The target is 4-carboxymuconolactone decarboxylase from Alphaproteobacteria.

Target sequence: MTDRLETGRAILRQTMGDEYYEARASGRNDFNGHYRDLIDGYCFGEGWAGGPLTPRDCSLLVITMLATTGRVPELRAHLRGALNNGCTPEEIRHAMTMVGIYAGIPAGVEGFRSAEIVLAEID

Starting nanobody, numbered sequentially along the chain: EVQLVESGGGQVETGGSLRLSCQASGSSLSDYVTAWFRQRPGKEREFVATILSDGSESTYGSSVKGRFTISRDNAKSTVYLQMNSLKPEDTAVYYCYAVSLDRKSWGQGTQVTVSS

All structures and binding outcomes here are computer predictions, not measurements.

What does Ser53Trp do in the nanobody's CDR2? Ser53 has no consistent contact with the target. With tryptophan there, the modelled interface deteriorates sharply, and the starting sequence remains the working design. The model cannot place this variant reliably, so contacts offer no explanation, though the large indole ring may not fit in the loop.

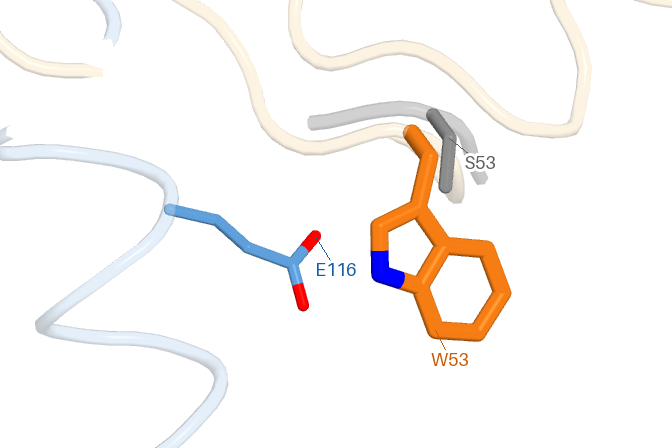
Ser53Trp is shown with target Glu116, with the old side chain in gray, the new one in orange and target residues in blue. The close-ups each come from a single predicted structure, whose polar contacts are dashed; the text goes by what most predictions agree on, which may be fewer bonds.

How does Asp102Thr fare in CDR3? Asp102 also lacks a regular partner on the target. By the model, the variant is less likely to bind, and it is dropped. Thr102 only grazes target Glu90, while its neighbor Leu101 stops packing against target Arg93. The substitution may cost more by disturbing the loop than it gains through its own contact.

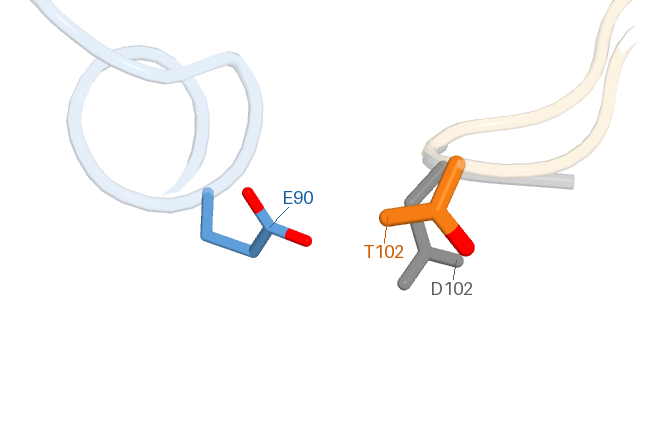
Asp102Thr is shown with target Glu90.

What happens with Ser56Tyr? This CDR2 serine forms a hydrogen bond to Arg113, on a target helix. The modelled interface improves, and the variant becomes the working design. Tyr56 packs against the same arginine in place of the hydrogen bond. An aromatic ring offers a broad surface to arginine's flat, positively charged end, which probably outweighs the small polar contact it replaces.

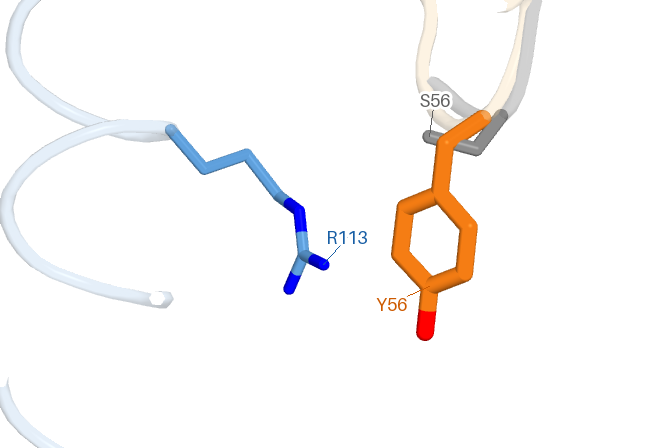
Ser56Tyr is shown with target Arg113.

And what of Tyr56Arg? In the working design, the tyrosine lies against target Arg113. The arginine variant is far less likely to bind, by the model, so Tyr56 stays. No dependable arrangement of the complex emerges. A plausible reason is repulsion, since a positive side chain now occupies a position that faced another positive charge.

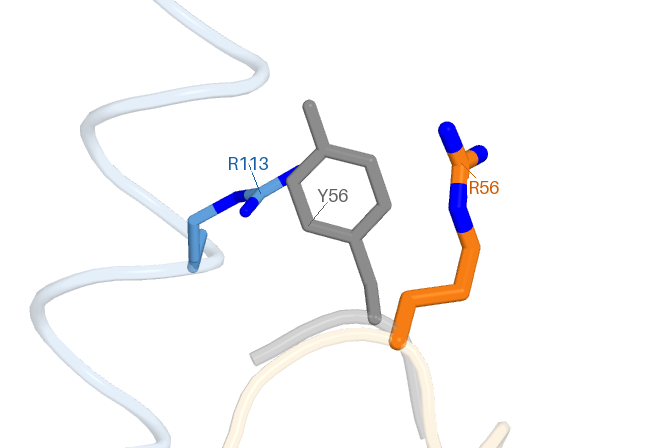
Tyr56Arg is shown with target Arg113.

Does Ala35Ser make a difference? Ala35, in CDR1, just brushes target Ala120. The modelled interface is essentially unchanged, and the working design keeps its alanine. Ser35 does make a hydrogen bond to the backbone of Ala120. A hydroxyl must give up bonds with water to form such a contact, which may be why there is no clear net gain.

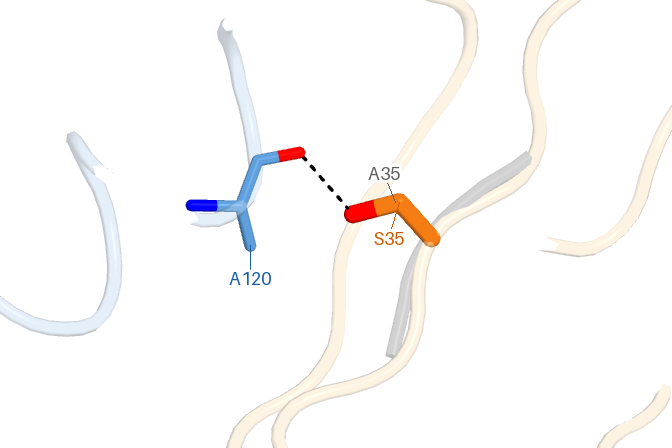
Ala35Ser is shown with target Ala120.

What follows from Leu101Asp in CDR3? The leucine packs against Pro89 and Arg93, in a helical part of the target. The modelled interface deteriorates badly, and the substitution is discarded. The model finds no convincing placement for the variant. Although aspartate could in principle pair with Arg93, it removes a hydrophobic surface and brings negative charge near target Glu90, and either could be responsible.

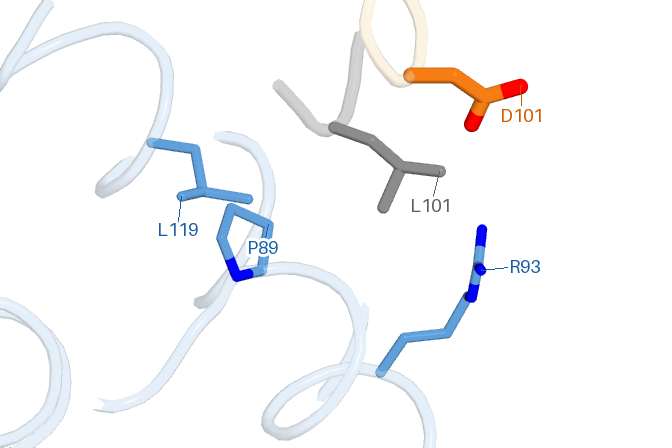
Leu101Asp is shown with target Pro89, Arg93 and Leu119.

What is the effect of Thr50Ile? Thr50, in CDR2, lightly touches target Ile117, Ala120 and Glu121. By the model, the variant is much less likely to bind, so threonine is retained. Its position on the target is too uncertain for contacts to be read. Isoleucine branches like threonine but is larger and has no hydroxyl, so crowding or the loss of polarity may be the cause.

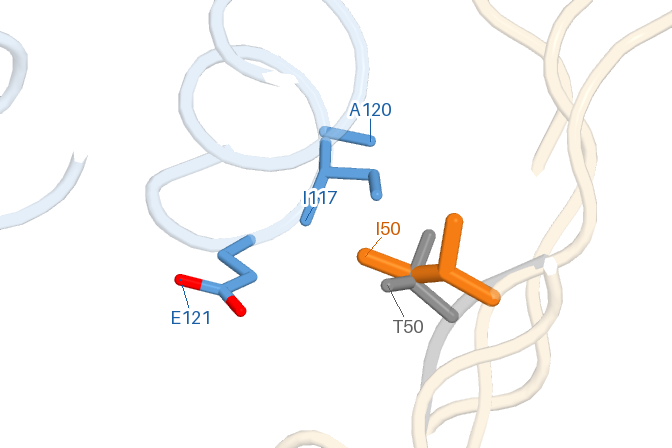
Thr50Ile is shown with target Ile117, Ala120 and Glu121.

How does the model respond to Lys104His? This CDR3 lysine makes slight contact with Asp123, in the loop that ends the target chain. The modelled interface deteriorates greatly, and Lys104 stays. No reliable complex is predicted, and so faint an original contact hardly explains the size of the drop. Histidine is shorter and mostly uncharged, so it may be a poorer partner for the acidic chain end.

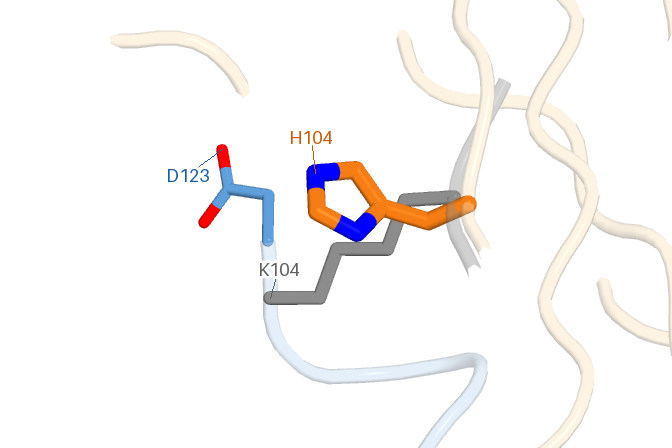
Lys104His is shown with target Asp123.

What about Thr50Phe? The CDR2 threonine still skims target Ile117, Ala120 and Glu121. This variant is far less likely to bind, by the model, and is set aside. As with isoleucine, the nanobody has no well-defined position on the target. Both replacements are larger and less polar than threonine, which suggests that light contact here does not mean there is room to fill.

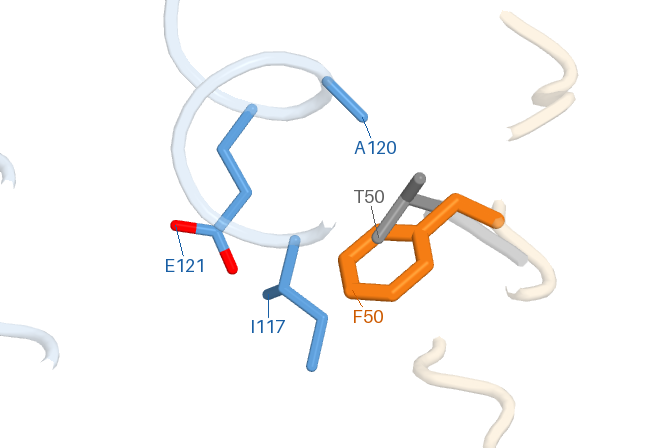
Thr50Phe is shown with target Ile117, Ala120 and Glu121.

What comes of Val33Arg in CDR1? Val33 packs against Glu116 and Ala120, one turn apart on a target helix. The modelled interface deteriorates steeply, and the working design is left as it is. The model cannot settle on how the two proteins meet. Arginine might seem a natural partner for Glu116, but its long side chain probably cannot fit where a compact valine sits against the helix.

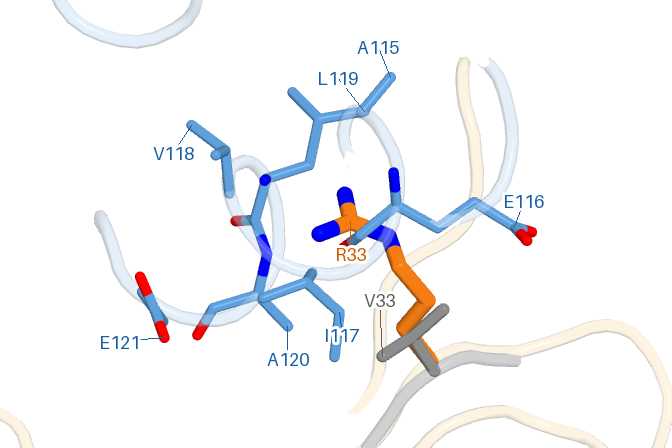
Val33Arg, with the variant laid onto the earlier design's pose, is shown with target residues Ala115 through Glu121.

How does Leu101Ala compare with the working design? The CDR3 leucine rests on target Pro89 and Arg93. By the model, the variant is less likely to bind, and leucine is kept. Ala101 has no lasting contact with the target. A lone methyl group seems too short to reach the proline ring and the hydrocarbon stretch of the arginine.

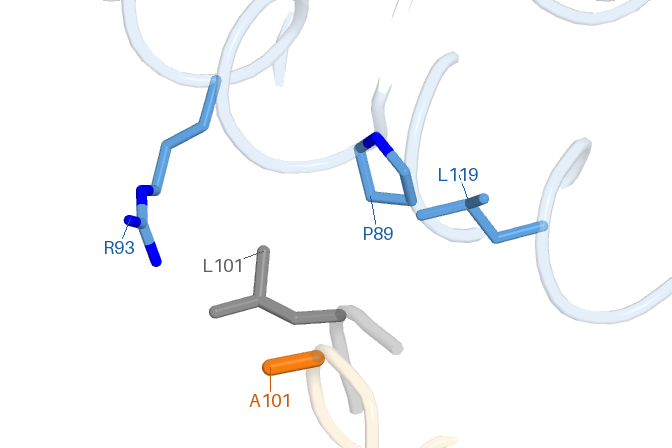
Leu101Ala is shown with target Pro89, Arg93 and Leu119.

What does Val33Thr bring? The CDR1 valine sits against target Glu116 and Ala120. The modelled interface improves, and this variant, which also carries Tyr56, becomes the working design. Thr33 packs on Ala120 but no longer on Glu116, and the nanobody's Glu57 picks up packing against target Arg113. Threonine keeps valine's compact, branched shape while swapping a methyl for a hydroxyl. That may suit a spot beside a charged glutamate, although the contacts alone do not establish the reason.

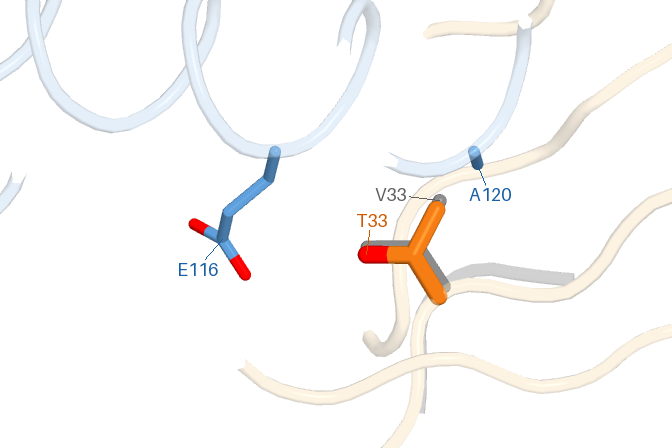
Val33Thr is shown with target Glu116 and Ala120.

Where does Leu101Ser lead? In the current working design, Leu101 packs against target Pro89, Glu90 and Arg93. The modelled interface deteriorates, so the substitution is not adopted. Ser101 only grazes those three residues, and the nanobody's Glu57 loses its packing on target Arg113. Like alanine, serine probably offers too little hydrophobic surface to cover this patch.

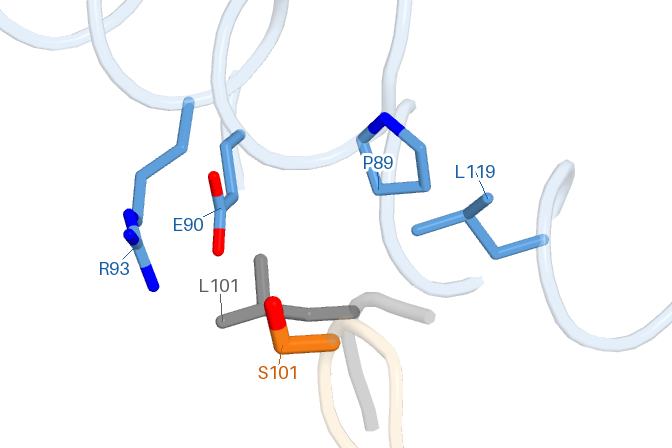
Leu101Ser is shown with target Pro89, Glu90, Arg93 and Leu119.

And Leu101Ile? The leucine being replaced has the same target partners, Pro89, Glu90 and Arg93. By the model, the variant is about as likely to bind as the working design, which keeps Leu101. Ile101 packs on all three, as might be expected of an equally large hydrophobic side chain. Elsewhere, Glu57 no longer packs on target Arg113, and Lys104 loses a hydrogen bond to the backbone of target Asp123. The nanobody's Asp102 also no longer lies close to the similarly charged target Glu90, which may offset those losses.

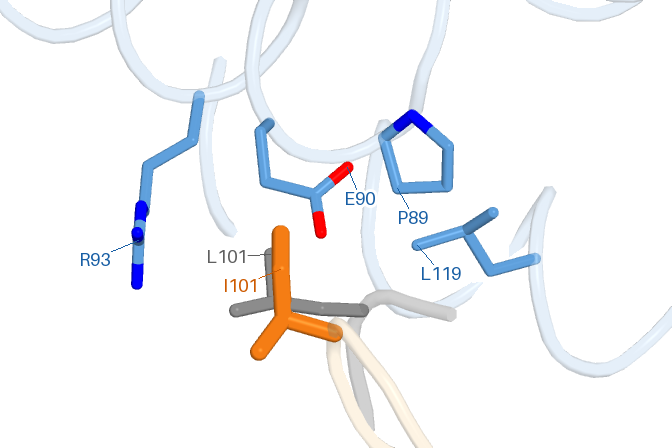
Leu101Ile is shown with target Pro89, Glu90, Arg93 and Leu119.

What changes with Leu101His? Again the starting point is leucine packed on target Pro89, Glu90 and Arg93. The variant is less likely to bind, by the model, and is not carried forward. His101 packs on Glu90 and Arg93 and forms a hydrogen bond to Arg93, but it loses Pro89. Glu57's packing on target Arg113 and Asp102's closeness to target Glu90 both disappear, as they do with isoleucine. The likelier cause is therefore local: a polar ring and its hydrogen bond seem not to make up for hydrophobic contact with the proline.

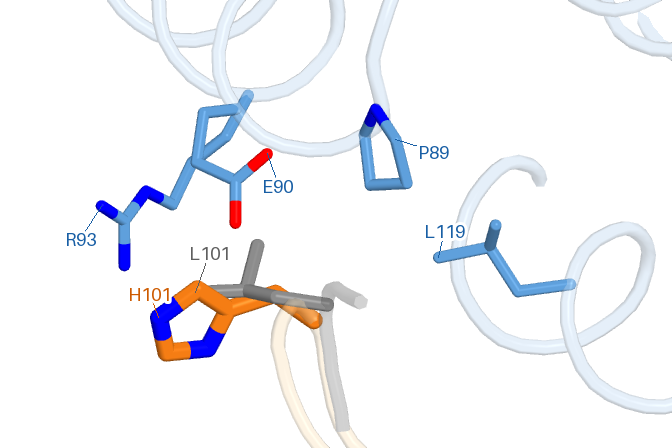
Leu101His is shown with target Pro89, Glu90, Arg93 and Leu119.

How does Leu101Val turn out? It shortens the CDR3 side chain that lies against target Pro89, Glu90 and Arg93. The modelled interface holds about steady, and leucine remains in the working design. Val101 packs on all three residues, while Glu57 again loses its packing on target Arg113 and Asp102 is no longer close to target Glu90. A branched hydrophobic side chain that reaches the whole patch appears to be enough, whichever of the three it is.

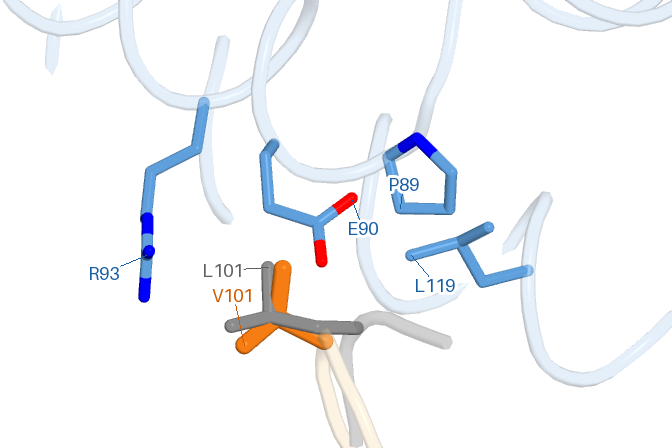
Leu101Val is shown with target Pro89, Glu90, Arg93 and Leu119.

Which design comes out best overall? It is the one carrying Ser56Tyr and Val33Thr. By the model, it is far more likely to bind than the starting nanobody, although confidence in its predicted interface is only moderate.

Final sequence: EVQLVESGGGQVETGGSLRLSCQASGSSLSDYTTAWFRQRPGKEREFVATILSDGYESTYGSSVKGRFTISRDNAKSTVYLQMNSLKPEDTAVYYCYAVSLDRKSWGQGTQVTVSS

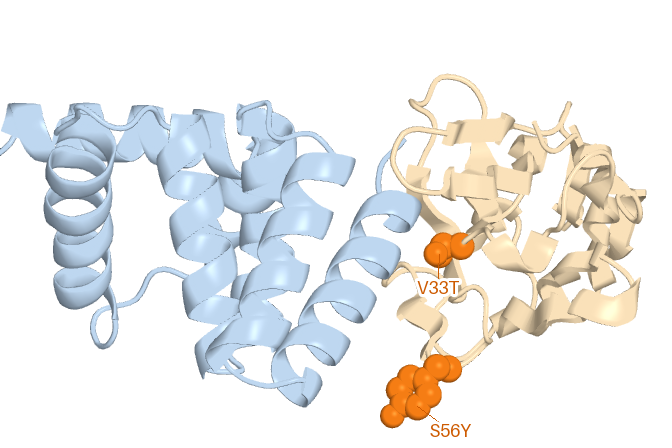
The whole final complex is shown with the target in pale blue, the nanobody in pale orange and the side chains that differ from the start as orange spheres.

What, then, does this target want from a binder? The predictions favor close packing along the target helix that runs from Arg113 to Glu121. The nanobody's Thr33, Ala35, Tyr97 and Val99 gather around Ala120, while Thr50, Leu52, Glu57 and Thr59 meet Ile117. Leu52 and Tyr56 lie against Arg113, Glu57 forms a salt bridge with Arg76, and Thr59 makes a hydrogen bond to Glu121. Framework residues Phe37, Phe47 and Trp106 cover the target's end, from Glu121 to Asp123, and Lys104 bonds to the backbone of Asp123. Many of these positions are not varied here, so their roles rest on the predicted structure alone.

Among the nanobody positions that are varied, the predictions favor tyrosine at 56, facing target Arg113, and compact threonines at 33 and 50. At 101 they favor leucine, isoleucine or valine, each able to span target Pro89, Glu90 and Arg93. They also favor keeping Ser53, Lys104 and Asp102, even though the aspartate lies near the negative charge of target Glu90. They weigh against arginine at 33 or 56, larger hydrophobic residues at 50, tryptophan at 53, and very small, polar or acidic side chains at 101. A new hydrogen bond, as with Ser35 or His101, is not enough by itself to improve predicted binding.